Side-chain recognition between a nanobody and an Armatimonas dehydrogenase

The target is an NAD(P)-dependent dehydrogenase of the short-subunit alcohol dehydrogenase family, from Armatimonas.

Target sequence: MKEQTAYVTGADRGLGLGFTKALLERGFRVFAGEYGLDGAGLDTLAKTHGERLHRIALDVSCDRSVLRAADKLREHCEHLDLLINNAAILGDFTGSITDPLDFTLMQEVYNVNSLGPLRVAQSVFGHLTRGSLKKLVNISSEAGSMEQSRRTNRKLRYGYCMSKAALNVQTVILANHAHEHDIESYLFDPGWMRSFMHGTKNLKATQEPDDTAQTILATVLDRPHPGYLYMTHEGQRYDW

Starting nanobody, numbered sequentially along its chain: EVQLVESGGGLVQAGGSLRLSCVASGISVYFNALAWYRQPPGNERDWVATIHGEQIFYADSVKGRFTVSRDNAKNTLYLQMNSLEPEDTATYYCWDYENNIWGQGTLVTVSS

Structure prediction before any mutation:
Amino acid sequence: MKEQTAYVTGADRGLGLGFTKALLERGFRVFAGEYGLDGAGLDTLAKTHGERLHRIALDVSCDRSVLRAADKLREHCEHLDLLINNAAILGDFTGSITDPLDFTLMQEVYNVNSLGPLRVAQSVFGHLTRGSLKKLVNISSEAGSMEQSRRTNRKLRYGYCMSKAALNVQTVILANHAHEHDIESYLFDPGWMRSFMHGTKNLKATQEPDDTAQTILATVLDRPHPGYLYMTHEGQRYDW
Amino acid sequence: EVQLVESGGGLVQAGGSLRLSCVASGISVYFNALAWYRQPPGNERDWVATIHGEQIFYADSVKGRFTVSRDNAKNTLYLQMNSLEPEDTATYYCWDYENNIWGQGTLVTVSS
């Protein structure tokens, strides 16, 4: 059987580390893109999985970093079966329209959360078309849903919400083109996990990133595509 | 205007039970991520539980004893507290993550 390959961004902690772990346990060769600030989780996985884990320095906000990471990936494989765009930043979570808003920070959030996935997908699209599984996964958020922002009466988090809504739109556009190459696209709200509870101290969630990663991967790898793009971590259709 | 109003606090003996209510207006108890926090006398606020849609999370110190629920028709979040201990004495707050809005709190005193 041909070795299956995966590329995961933001792989050094949280949900990205969970994806990396779950994919290695499934026998994938994993290219783990890391920003480089905390390597402890990947150090542990490297001891268990050896040469099937490739750690790649990756800043998705930087054109040159994305291109260098893609070159390193090409040195080890001629195809890519699965891309998971997981890297993201939160930005300012507390500013309303009546507060001073930091528009420079919003541009940084947009650059990472919206443009980053597009850069990465573009850099390896050819490899995806040569893969056997042909799966493209973008990790979004319920924050990207216009319906959710309306029905929660949300007044905060402009940068993050706008960045995830932009990711949603660009994923629709990308999916239309990717479909012509038999690439199946997925756009997930990962739900709430301990690692996602911004600003909350001493929070202990019952849902671990590893469990969420397994659930998302079951939808992507173990079941037929559901026929809709935007979904919960359990595979249920989500409102735009 | 978003408002959260807690009620149901009071004095209870150790081993007893109380049910706290948080009535929300201007937001949805189903769609908003909401949490219970508590502030023991002289201490910082501690997280108790979070609910968002069908996901519910509990702090280890209350797991198995406290239960979060809601009534969507009344737009009300509940905290059922069983097997209360003196260490559970605190002012209990509900919190709307979406807007960073706190209620005024309701005091729970557990006597030995």

All structures, and all judgments of whether an edit strengthens, weakens or preserves binding, are computed rather than measured.

Mutant 1. T50L and G53R alter the binder's CDR2, where T50 grazes target M197 and G53 has no steady partner. Computed against the starting design, the pair is positive for binding, and this mutant becomes the working design. L50 packs against target W192, while R53 hydrogen-bonds to target Q148 and rests on Y238. The added contact probably outweighs both R53's proximity to the like-charged target R151 and a lost hydrogen bond from binder Y37 to target T200, though neither edit can be credited alone.

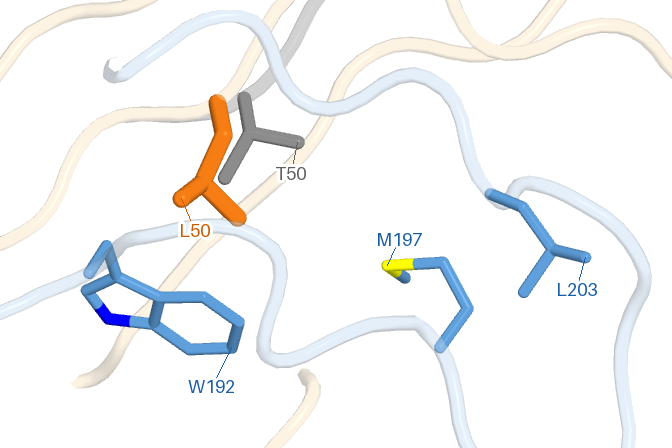
T50L, with the old side chain in gray, the new one in orange and target W192, M197 and L203 in blue. Each close-up shows one of several predicted models, with close polar atoms joined by dashes; the description keeps to bonds found in a majority of the models.

Mutant 2. R53Y replaces the arginine that touches target Q148 and Y238. In the prediction, it appears to impair binding, so R53 stays. Tyrosine hydrogen-bonds to target Q148 and R151 and removes the charge conflict, but no longer packs against Y238. Arginine's reach may matter more than the repulsion it brings.

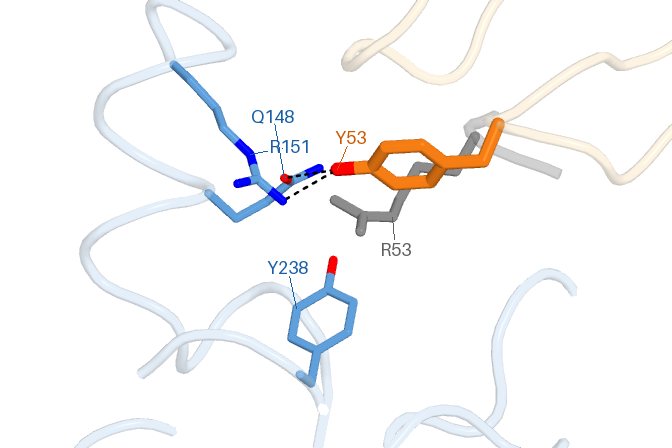
R53Y beside target Q148, R151 and Y238.

Mutant 3. F31K changes a CDR1 residue whose ring lies against target R151 and whose backbone bonds to Q148, both helical residues. The predicted outcome, relative to the working design, is a large loss, and F31 is retained. No reliable pose emerges. Plausibly, a flat ring suits the arginine's surface, whereas a second positive charge is repelled.

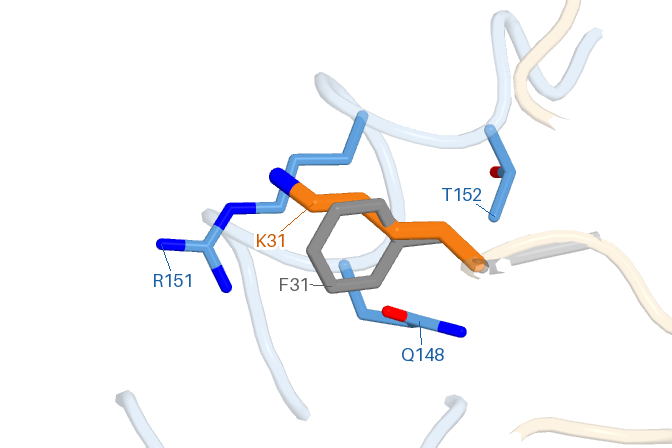
F31K laid onto the earlier design's pose, with target Q148, R151 and T152.

Mutant 4. N32M in CDR1 accompanies A59K in CDR2. N32 packs against target T152 and hydrogen-bonds to its backbone, while A59 makes no lasting contact. The pair greatly destabilizes the modelled complex and is dropped. The binder cannot be placed with confidence. Methionine's inability to replace the amide's hydrogen bond is one possible cause, but the lysine may contribute.

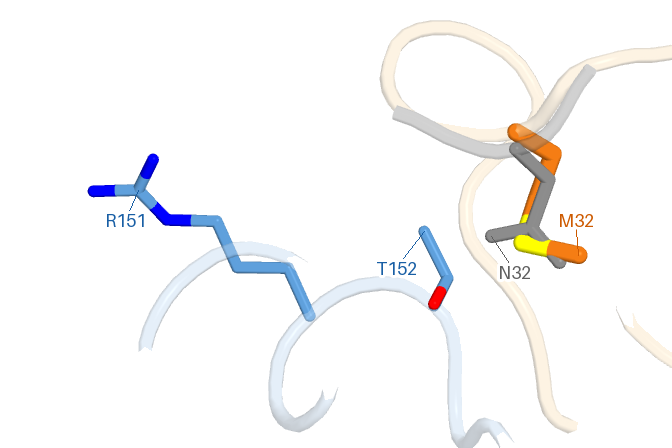
N32M beside target R151 and T152.

Mutant 5. R53D reverses the charge of the binder residue touching target Q148 and Y238. Computed against the working design, it is negative for binding, and R53 remains. The pose is uncertain, so contacts offer no explanation. Aspartate might attract target R151, but it is probably too short to take over arginine's packing.

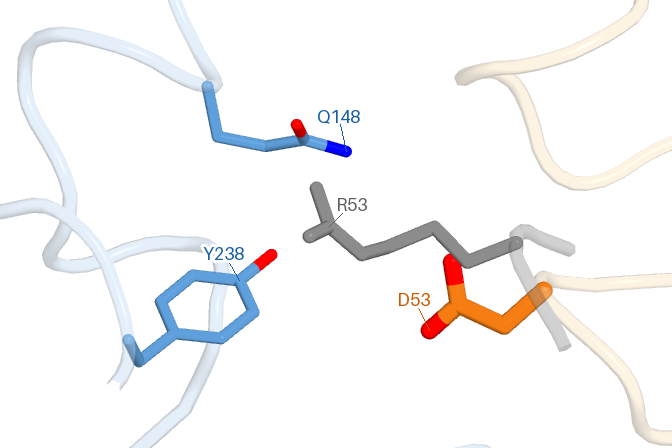
R53D with target Q148 and Y238.

Mutant 6. F31W enlarges the ring on target R151, and E98Q neutralizes a CDR3 glutamate that touches target T152 and forms salt bridges with R154 and R157, close to the acidic E142. Together they appear to improve predicted binding, giving the new working design. W31 preserves the phenylalanine's contacts, Q98 packs against target T152 and R154, and binder L50 gains contact with target M197. Binder R53 loses both its bond to target Q148 and its proximity to R151. A broader ring, reduced repulsion, or both may repay the lost salt bridges.

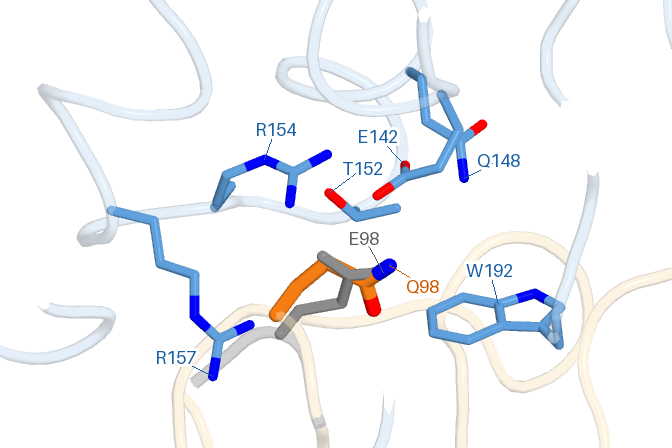
E98Q among target E142, T152, R154 and R157.

Mutant 7. Y97G and Q98N shrink adjacent CDR3 residues. Y97 lies against target R157, W192 and F196 and hydrogen-bonds to R157, while Q98 touches target T152 and R154. The computed outcome is a loss against the working design, which stands. G97 keeps only a backbone bond to target R157, N98 reaches only T152, and binder F57 leaves target W192. Reduced packing is the likely cost, although the two edits' shares are unknown.

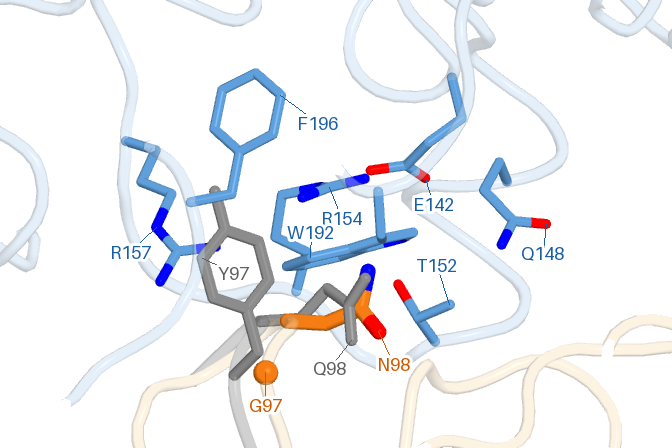
Y97G and Q98N with target T152, R154, R157, W192 and F196.

Mutant 8. Q55E charges a CDR2 residue that only brushes target G191, W192 and H233. The edit leaves the complex's predicted stability about the same and is not adopted. E55 packs against and hydrogen-bonds to target H233, and binder Q98 gains a bond to target E142. These gains may be cancelled by E55's approach to the acidic target E234 and by binder L50 losing target M197.

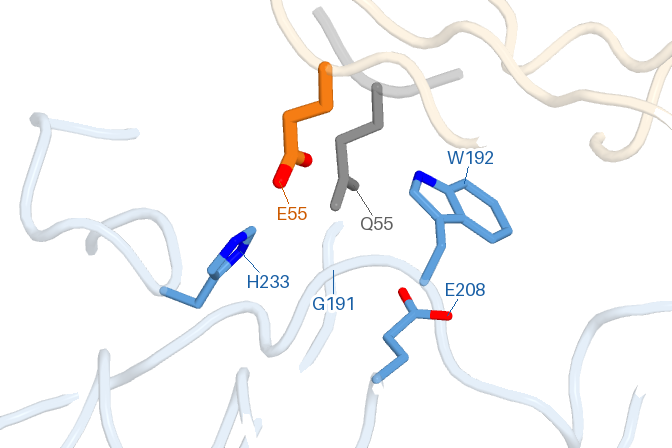
Q55E near target G191, W192, E208 and H233.

Mutant 9. A33Y enlarges a CDR1 residue resting on target W192, and Q98D puts an acid where glutamine touches target T152 and R154. Computed against the working design, the pair is negative for binding and is set aside. Y33 contacts target E142 and W192, and D98 forms a salt bridge with target R154 but lies near E142. Binder H52 loses its packing and hydrogen bond with target W192. Crowding by the new ring and repulsion between the acids are both plausible causes.

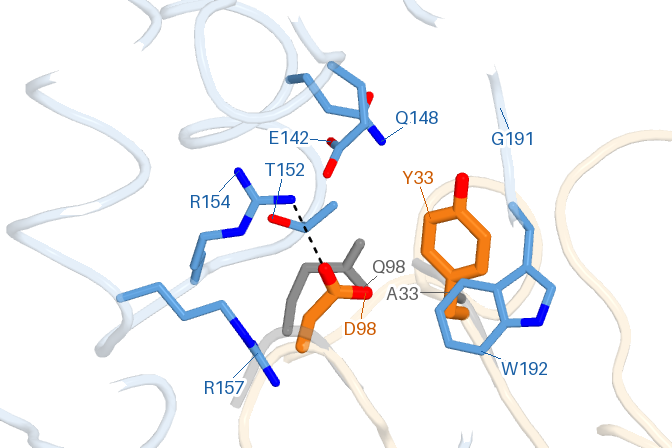
A33Y and Q98D with target E142, T152, R154, R157 and W192.

Mutant 10. N32T alters the amide bonded to target T152, and H52R replaces a CDR2 histidine that hydrogen-bonds to target Q148 and W192 and packs against the latter. The edits appear to impair modelled binding severely, and neither is kept. With no dependable pose, the cause is conjectural: threonine may miss the backbone bond, or arginine may be too long for the histidine's space.

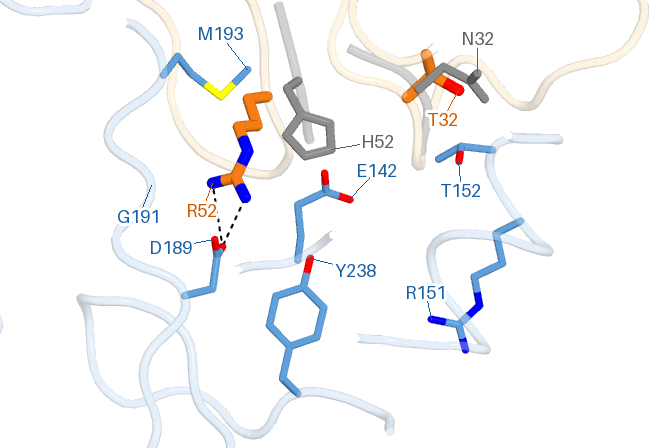
N32T and H52R amid target E142, R151, T152, G191 and Y238.

Mutant 11. N32G removes the side chain that holds target T152, and Q98E restores glutamate where glutamine meets target T152 and R154. Compared with the working design, the predicted outcome is a loss, so both are discarded. G32 scarcely reaches T152, and E98 recovers its salt bridges along with its closeness to target E142. Binder H52 exchanges its bonds to target Q148 and W192 for one to E142. The salt bridges seem insufficient to offset the missing amide and renewed repulsion.

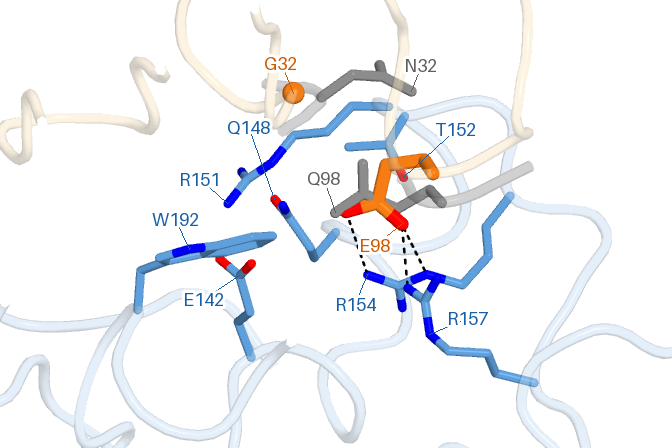
N32G and Q98E with target E142, T152, R154 and R157.

Mutant 12. S28D and W31Y change CDR1 beside target R151, which S28 skims and W31 packs against. The pair leaves the modelled complex about as stable as before, and the working design is unchanged. D28 remains peripheral, while Y31 keeps the packing and adds a hydrogen bond to R151. Binder R53 gains a bond to target Q148 and a salt bridge with D239, but binder L50 loses target M197. Tyrosine seems an adequate substitute ring, at least alongside D28.

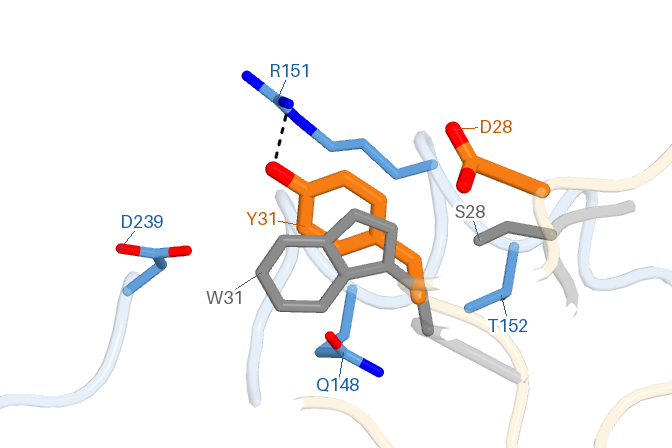
S28D and W31Y near target Q148, R151, T152 and D239.

Mutant 13. A33K replaces the alanine against target W192, and N99R replaces a CDR3 asparagine bonded to the backbone of target loop residues N153 and K155. Computed against the working design, the pair is strongly negative for binding and is rejected. No trustworthy pose results. Lysine may fit poorly in alanine's small space, and arginine may fail to reproduce the short amide's bonding geometry.

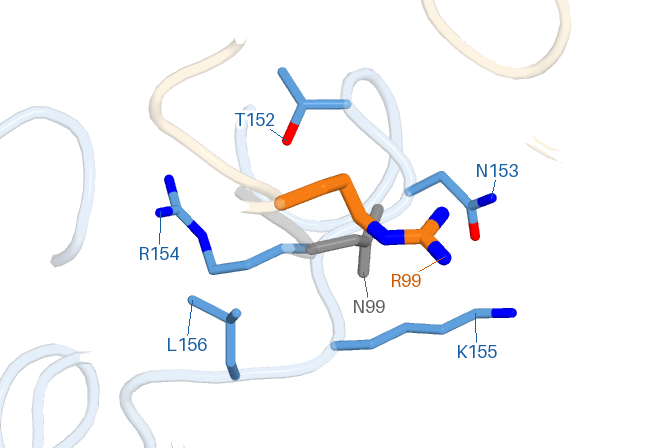
N99R beside target T152, N153, R154, K155 and L156.

Mutant 14. F57R exchanges a CDR2 ring that packs against target W192 for a flexible cation. It appears to improve predicted binding and enters the working design. R57 hydrogen-bonds to the backbone of W192 and forms a salt bridge with E208 on a target helix. Binder Q55 now settles against target G191 and W192, and framework W47 against target R194. Arginine probably suits this position because it finds both a backbone partner and an opposite charge, while other binder residues cover the tryptophan.

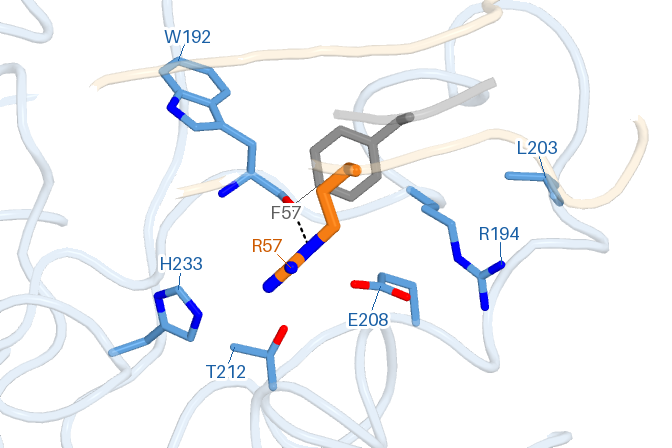
F57R with target W192, R194, E208 and H233.

Mutant 15. L50H and A59K edit CDR2, where L50 lies against target W192 and M197 and A59 makes glancing contact with target H198. The expected binding outcome is a loss, and the working design is retained. H50 touches only W192, and K59 finds no stable partner. Binder Q55 loses its packing and R57 its backbone bond. A polar ring may suit this nonpolar patch less well than leucine, though an effect of the lysine cannot be excluded.

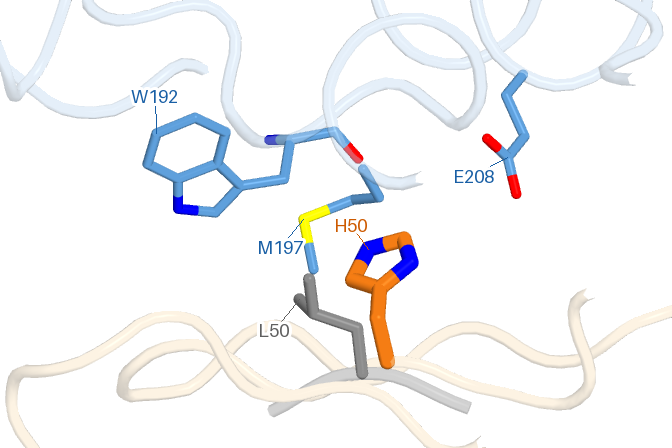
L50H beside target W192, M197 and E208.

Mutant 16. W31F and L50T restore starting residues where tryptophan meets target R151 and leucine meets target W192 and M197. The pair strongly destabilizes the predicted complex and is not carried forward. F31 keeps the same partners, but T50 loses M197. Binder W47 parts from target R194 and M197, H52 loses its bond to target W192, and R53 again approaches target R151. The larger side chains may help seat their neighbours, although neither is tested alone.

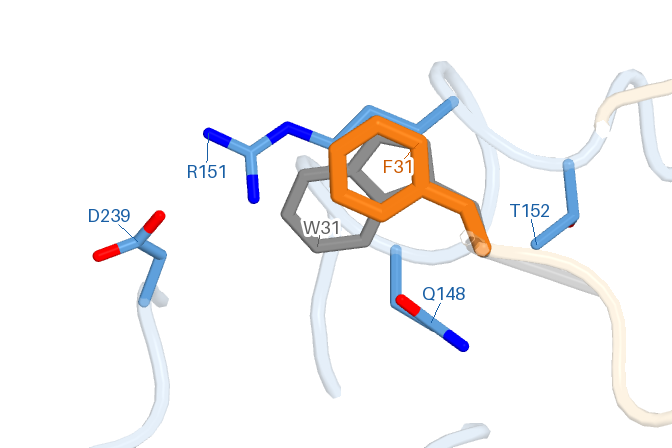
W31F with target Q148, R151, T152 and D239.

Mutant 17. Q98D and N100D add acids to CDR3. Q98 now hydrogen-bonds to target E142 besides touching T152 and R154, while N100 lightly brushes target T94, L156 and R157. Computed against the working design, the pair is strongly negative for binding and is dropped. D98 gains a salt bridge with target R154 and a backbone bond to R157, but faces E142 with a like charge, and D100 stays marginal. Trading a hydrogen bond for repulsion is a likely cost, though the contacts do not fully explain its size.

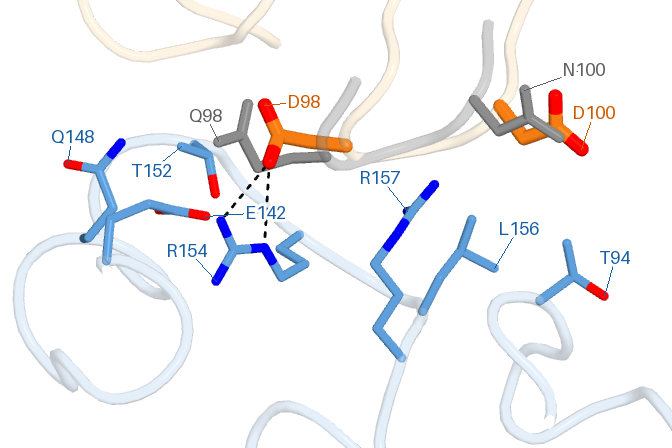
Q98D and N100D among target T94, E142, T152, R154, L156 and R157.

The best design overall is mutant 14, which carries F31W, T50L, G53R, F57R and E98Q. Its predicted binding is far better than that of the starting nanobody, and its interface is modelled with moderate confidence.

Final sequence: EVQLVESGGGLVQAGGSLRLSCVASGISVYWNALAWYRQPPGNERDWVALIHREQIRYADSVKGRFTVSRDNAKNTLYLQMNSLEPEDTATYYCWDYQNNIWGQGTLVTVSS

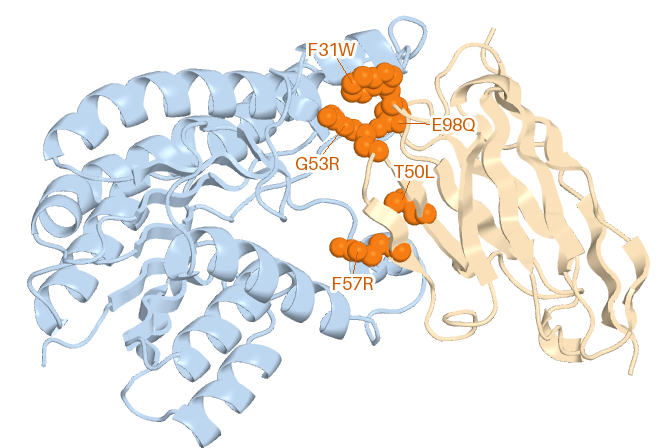
The whole final complex, with the target in pale blue, the binder in pale orange and side chains that differ from the start as orange spheres.

The predictions favor a binder that surrounds the target's loop residue W192 with a small A33, a nonpolar L50, a hydrogen-bonding H52 and an aromatic Y97, supported by Q55. Framework W47 extends the packing to target R194, M197 and H198. Arginine is favored at binder position 57, where it reaches target E208, and at 53, where it spans target Q148 and Y238. Both arginine preferences rest on single edits, whereas most others are inferred from pairs.

Along target residues 148 to 157, the predictions favor tryptophan, or perhaps tyrosine, at binder position 31 and neutral amides at 32, 98 and 99. The two asparagines hold the target's backbone, and Q98 bonds to target E142. The predictions disfavor lysine at binder position 31 and tyrosine or aspartate at 53. With less certainty, they also argue against bulk at 33, arginine at 52, polar residues at 50, removal of the ring at 97 and an acid at 98, even one that forms salt bridges.